User: What surface does this minibinder cover on its target, the glycine cleavage system H protein from Pseudomonadota?

Target: MNAPADLKYTNTHAWLEDMGDNKYRVGITDYAQDELGDIVYVEPPEVDKQYAQIEECAVVESVKSTSDIYCPLSGVVVEINPALEDSPEIINTEPYSDGWIFILKASDISEMDELIDADEYSALIEEG

Starting binder: SREEQRERDARILKGFKNIFKILRKLYRENPGDPRVQEIIKPLIEIAREGLRIFLEEIRERERQ

Folding the sequences together gives this model.
């Protein structure tokens, strides 16, 4: 699935959707879920906890490996996706929609300068 | 029946998901005990290998 043009991305394969009010919905890309294989458990971040940019904040367990998810911006987690507790495979089937993992209230918007757009992300995963 | 087999497969898969949930919880809740951490990590890998084998078996059955 092509990376949606209206999202921002990290080089660690997270996507961010701007929800307004410095809130961002965060998940992992289609490329990332495909590399991981079937996802069987998500350890979400803690609601109301602050994380720094690039700090490990969640864990995905798949048939292939345990993988950390790195927080894309410094901020406070305000919501986690409740569907992933029983149905983590939604990340495999709907990575850019129902497969979101958490919503983050960003504390330092200047950190957006470290993120990349869809064209840059697509070039990243194609060049390997 | 095929329906009964699919229901059994679903229950086994849920069992694996619960195993990962329990092991990750124990790992997360015991950060100051390296013996717990050293035990839990390989148990996660054992559960992963079992799950991989189980899913491969299901896929093989569905190909026939």
């Amino acid at each position: 699935m092509n990376a949606p043009a209206d999202l921002k991305y990290t080089n660690t394969h997270a996507w961010l959707e701007d929800m307004g009010d410095n809130k961002y919905r965060v998940g992992i890309t289609d490329y990332a879920q495909d590399e991981l294989g079937d996802i069987v458990y998500v350890e979400p971040p803690e609601v109301d906890k602050q994380y720094a940019q690039i700090e490990e904040c969640a864990v995905v367990e798949s048939v292939k490996s345990t993988s950390d998810i790195y927080c894309p911006l410094s901020g406070v987690v305000v919501e986690i996706n409740p569907a992933l507790e029983d149905s983590p495979e939604i990340i495999n089937t709907e990575p850019y929609s129902d497969g979101w993992i958490f919503i983050l209230k960003a504390s330092d918007i200047s950190e957006m300068d470290e993120l990349i757009d869809a064209d840059e992300y697509s070039a990243l995963i194609e060049e390997g | 029946s095929r329906e009964e087999q699919r229901e059994r497969d679903a229950r086994i898969l849920k069992g694996f998901k619960n195993i990962f949930k329990i092991l990750r919880k124990l790992y997360r809740e015991n950060p100051g005990d390296p013996r717990v951490q050293e035990i839990i990590k390989p148990l996660i890998e054992i559960a992963r290998e079992g799950l991989r084998i189980f899913l491969e078996e299901i896929r093989e059955r569905e190909r026939q």

Model: Two helices of the 64-residue binder lie across target strands bearing V40, Y41, E43 and E61. They also reach loop residues D38 and V63 to S65, and a helical stretch around E85 and P88. The surface mixes hydrophobic and acidic side chains. All structures and binding changes here are computed, not measured, and reflect how a model rates each variant's predicted interface.

User: What does L13→A in the binder's first helix do?

Model: It is predicted to diminish binding, so the starting design remains the reference, the best design so far and the basis for each new substitution. Neither leucine nor alanine here touches the target steadily, so the contacts don't explain the loss.

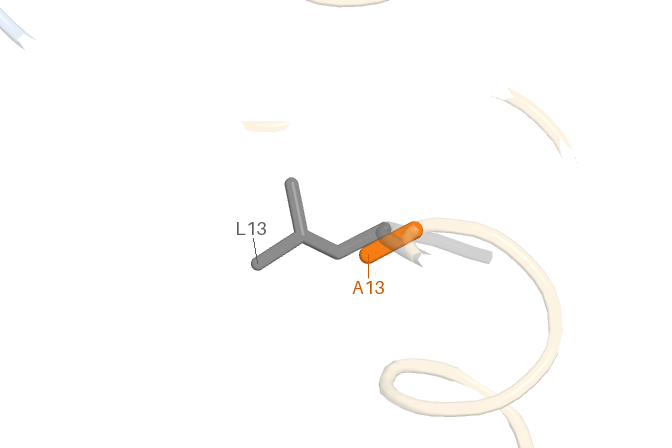
Binder L13→A, with the old side chain gray and the new one orange; target residues, blue in close-ups, are too distant to appear. Each close-up shows one of several predicted models, with close polar atoms joined by dashes; only those that persist from model to model count as bonds in the text.

User: And L51→A, in the second helix?

Model: Predicted binding is improved, and this variant becomes the reference. Leucine rests against the target's V40 and V63, whereas alanine only grazes them, and the binder's R52 now settles against V63. The smaller side chain may let the helix sit more comfortably.

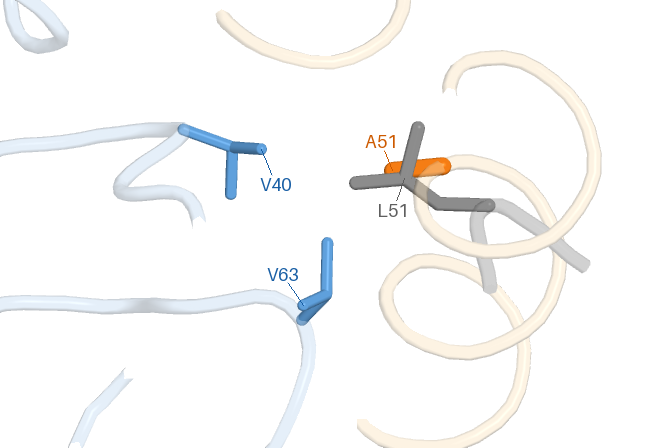
Binder L51→A beside target V40 and V63.

User: What about R24→H in the first helix?

Model: Predicted binding is essentially unchanged, and the reference keeps R24. Arginine lies against the target's Y41, E43, V59 and E61, forming salt bridges with both glutamates. Histidine retains Y41 and hydrogen-bonds to E61. Other contacts shift too: binder K21 loses its salt bridge to target E85, while binder R48 gains packing against target S62.

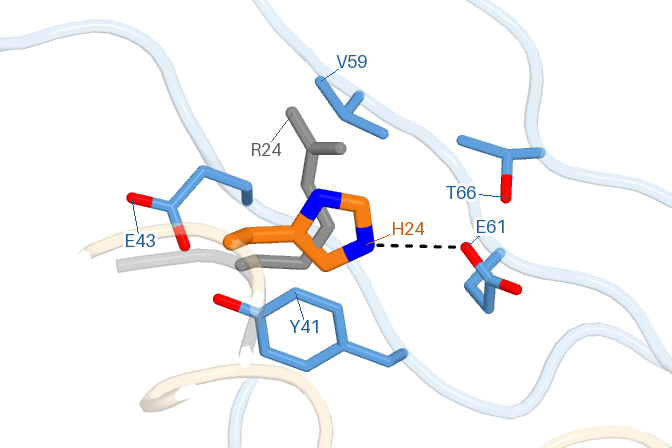
Binder R24→H among target Y41, E43, V59, E61 and T66.

User: How does R24→K compare?

Model: It is predicted to diminish binding sharply. Lysine keeps the target's Y41 and the salt bridge to E61 but loses E43 and V59. Positive charge alone seems insufficient, though histidine loses those same partners without penalty, so the contacts don't account for the difference.

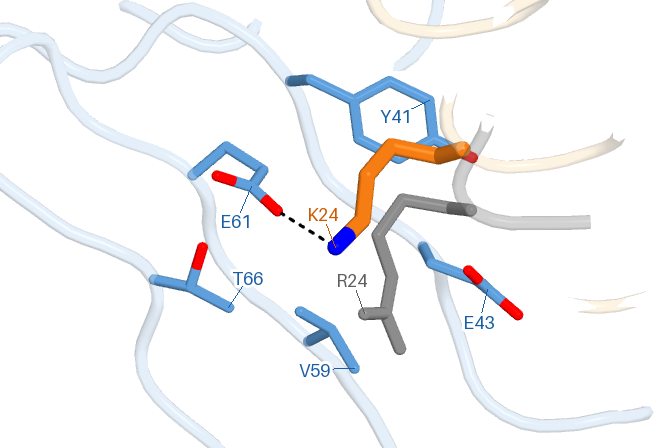
Binder R24→K with target Y41, E43, V59, E61 and T66.

User: What happens with R52→K in the second helix?

Model: Predicted binding holds about level, and R52 stays. Both side chains lean on the target's V63, which suggests that either one's hydrocarbon stem can serve.

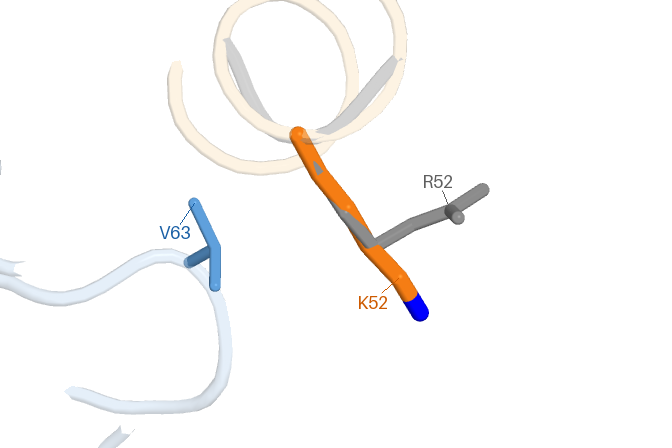
Binder R52→K next to target V63.

User: And F20→M in the first helix?

Model: Predicted binding is greatly reduced. Phenylalanine nestles against the target's V40, Y41 and E61, but with methionine the binder cannot be placed reliably. A flexible hydrophobic chain may be a poor replacement for a broad, rigid ring on this patch.

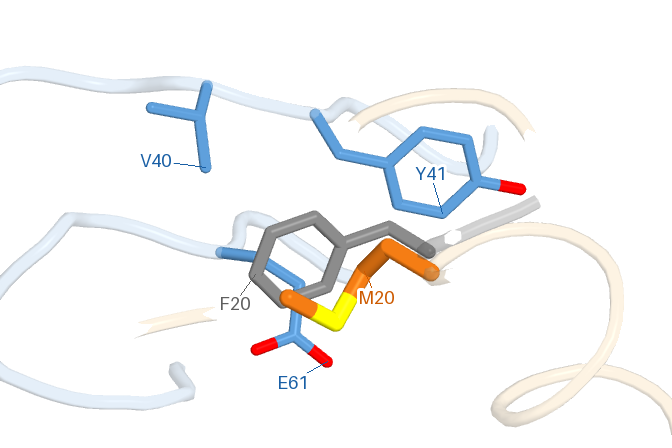
Binder F20→M by target V40, Y41 and E61.

User: What does a round with R24→Y show?

Model: This substitution is predicted to diminish binding. Tyrosine touches the same four target residues as arginine, but a hydrogen bond to E61 replaces the salt bridges. Binder R28 also stops packing against target E43, and binder R48 loses its hydrogen bond to the target's S65 backbone. Histidine shares these losses at no predicted cost, so the cause is uncertain.

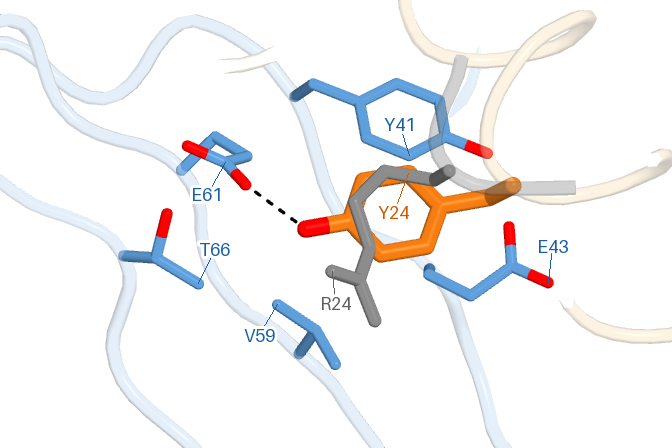
Binder R24→Y among target Y41, E43, V59, E61 and T66.

User: How about L55→V in the second helix?

Model: Predicted binding is reduced. Leucine presses against the target's D38, while the shorter valine only brushes D38 and V63. Lost reach may matter, as may valine's weaker preference for helices.

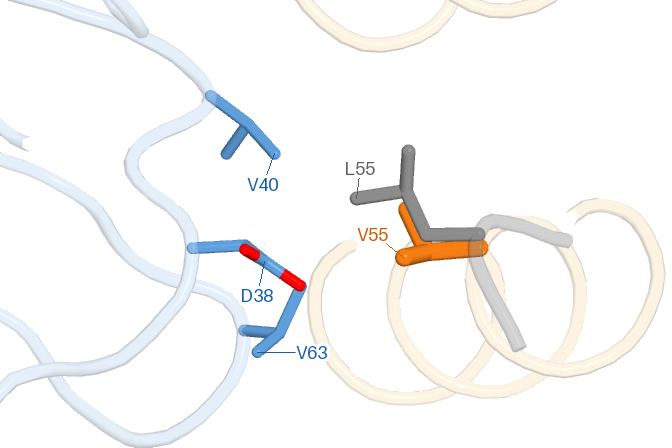
Binder L55→V near target D38, V40 and V63.

User: And R48→T, on the same helix?

Model: It is predicted to diminish binding severely. Arginine forms a salt bridge with the target's E61, hydrogen-bonds to T66 and the backbone of S62 and S65, and lies along V63, K64 and S65. Threonine yields no dependable complex, probably because a short, neutral side chain cannot span this network.

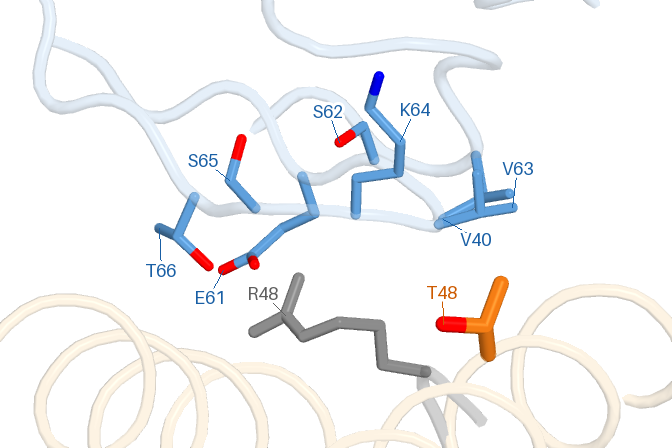
Binder R48→T with target V40 and E61 through T66.

User: What comes of F20→N?

Model: Predicted binding drops steeply, and the binder's placement becomes uncertain. Small, polar asparagine presumably cannot cover the target's V40 and Y41 as the ring does.

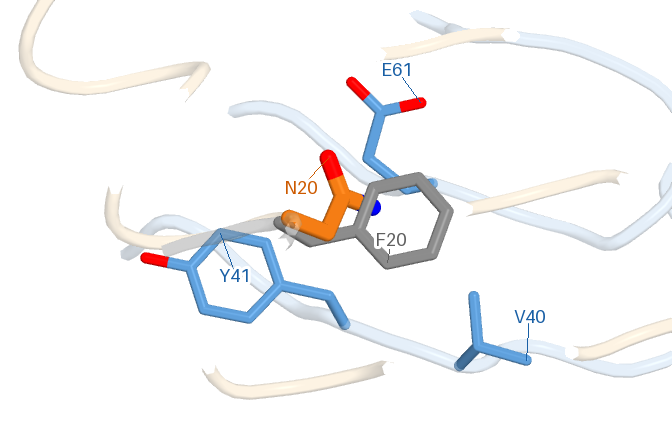
Binder F20→N, laid onto the earlier design's pose, with target V40, Y41 and E61.

User: And of L55→N?

Model: Predicted binding is much reduced, even though asparagine still touches the target's D38 and adds a hydrogen bond to it. The contacts alone don't explain this. Like valine, asparagine suits a helix less well than leucine, and it also gives up hydrophobic surface, either of which may contribute.

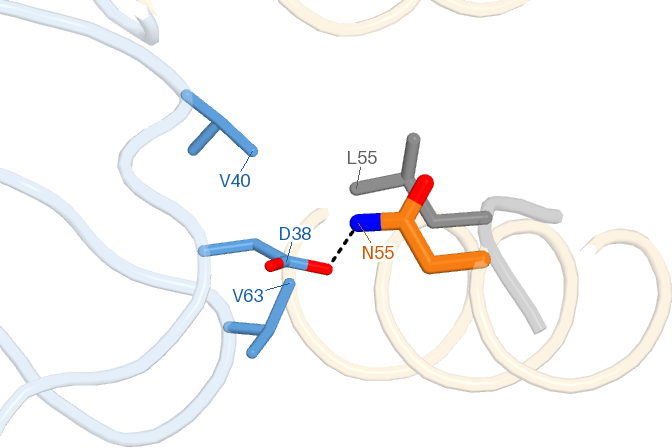
Binder L55→N beside target D38, V40 and V63.

User: What does K17→R do in the first helix?

Model: It is predicted to boost binding and joins A51 in the new reference. In the previous reference, lysine touches the target's P88 and hydrogen-bonds to the D86 backbone. Arginine lies against V40, D86 and P88 and bonds to the backbones of both E85 and D86. This broader grip apparently outweighs binder R24 losing its packing and salt bridge with target E61.

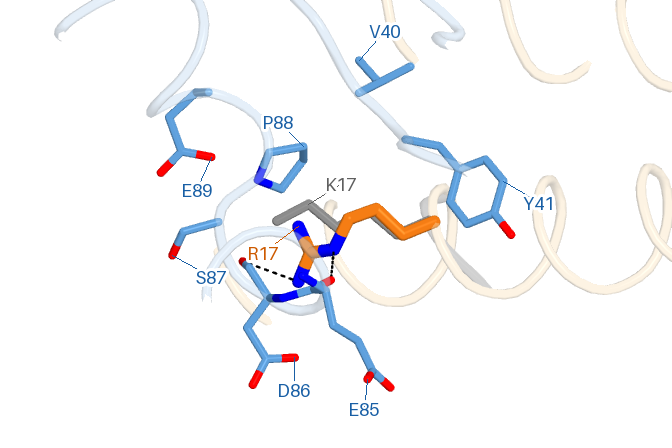
Binder K17→R with target V40, Y41 and E85 through E89.

User: And K21→R, one turn along?

Model: There is no appreciable change in predicted binding, so K21 stays. Arginine keeps the contact with the target's Y41 but lacks lysine's salt bridge to E85, suggesting that this bridge is dispensable.

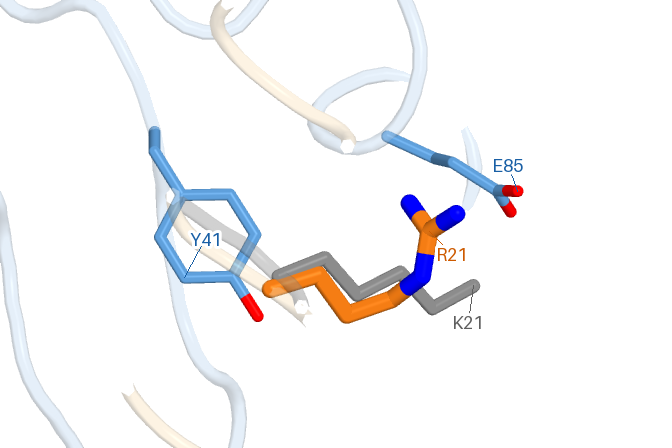
Binder K21→R near target Y41 and E85.

User: How does F20→K fare?

Model: It is predicted to diminish binding heavily, leaving no trustworthy arrangement of the two proteins. Lysine could in principle pair with the target's E61, but it lacks the flat face that seems to suit V40 and Y41.

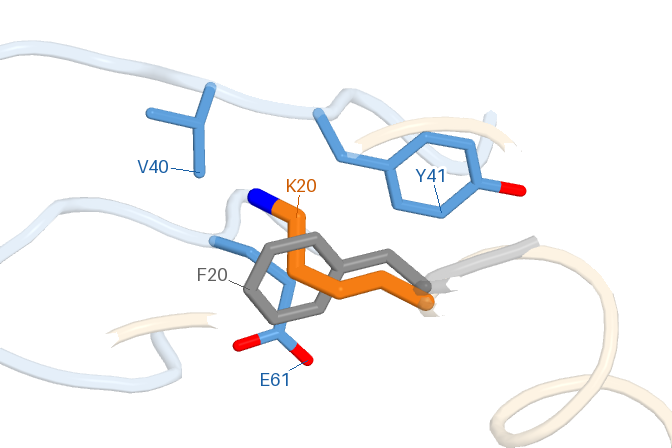
Binder F20→K, superimposed on the earlier design's pose, with target V40, Y41 and E61.

User: What about R28→L, farther along the first helix?

Model: Predicted binding is strongly reduced. Arginine forms a salt bridge with the target's E43, whereas leucine finds no lasting partner. Charge pairing appears important at this spot.

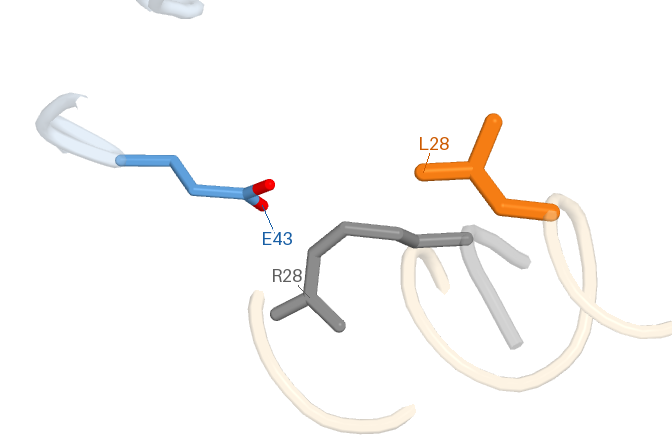
Binder R28→L beside target E43.

User: And R48→D?

Model: Predicted binding falls a long way, with no reliable placement of the binder. Aspartate is too short to reproduce arginine's hydrogen bonds along the target's S62 to T66 stretch, and its charge probably repels E61.

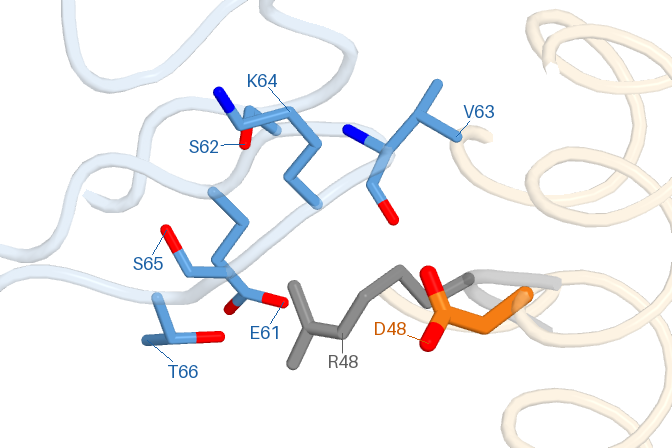
Binder R48→D with target E61 through T66.

User: What does the round with R17→M give?

Model: Predicted binding is about the same, and the reference retains R17. Methionine keeps packing against the target's D86 and P88 but loses V40 and the backbone hydrogen bonds. A new salt bridge between binder K14 and target D86 may compensate.

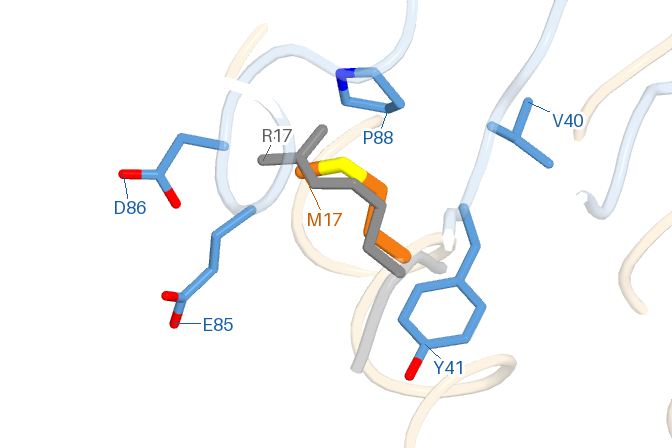
Binder R17→M among target V40, Y41, E85, D86 and P88.

User: Which design is best overall?

Model: It is the one carrying L51→A and K17→R, whose predicted binding is greatly improved over the start and whose interface is modelled with confidence.

Final binder: SREEQRERDARILKGFRNIFKILRKLYRENPGDPRVQEIIKPLIEIAREGARIFLEEIRERERQ

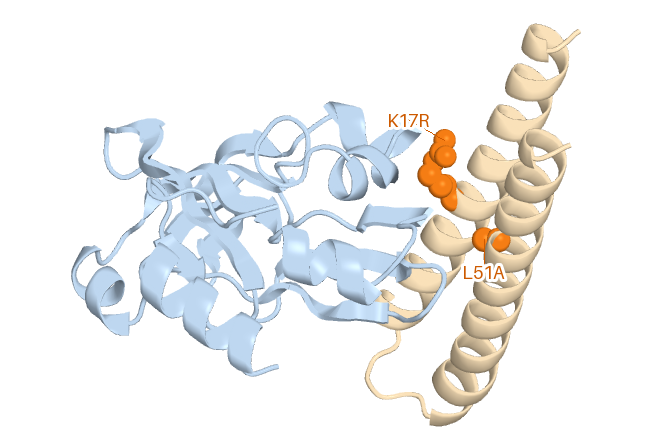
The whole final complex, with the target pale blue, the binder pale orange and its substituted R17 and A51 side chains as orange spheres.

User: So what does this target want from a binder?

Model: The predictions favor an aromatic ring flanked by long, positive side chains. Binder F20 covers target V40 and Y41, binder R48 engages target E61 and the adjoining loop, and binder R28 pairs with target E43. Binder position 24 does best with arginine or histidine, and position 55 with leucine. Small alanine is preferred to leucine at 51, and arginine to lysine at 17, where methionine does about as well as arginine. Positions 21 and 52 accept either lysine or arginine. Binder R59 pairs with target D38, but its importance is untested.

On the binder, the predictions argue against non-aromatic replacements at 20, short neutral or acidic residues at 48, leucine at 28, lysine or tyrosine at 24, and valine or asparagine at 55. They also favor keeping L13 over alanine, even though it makes no steady contact with the target.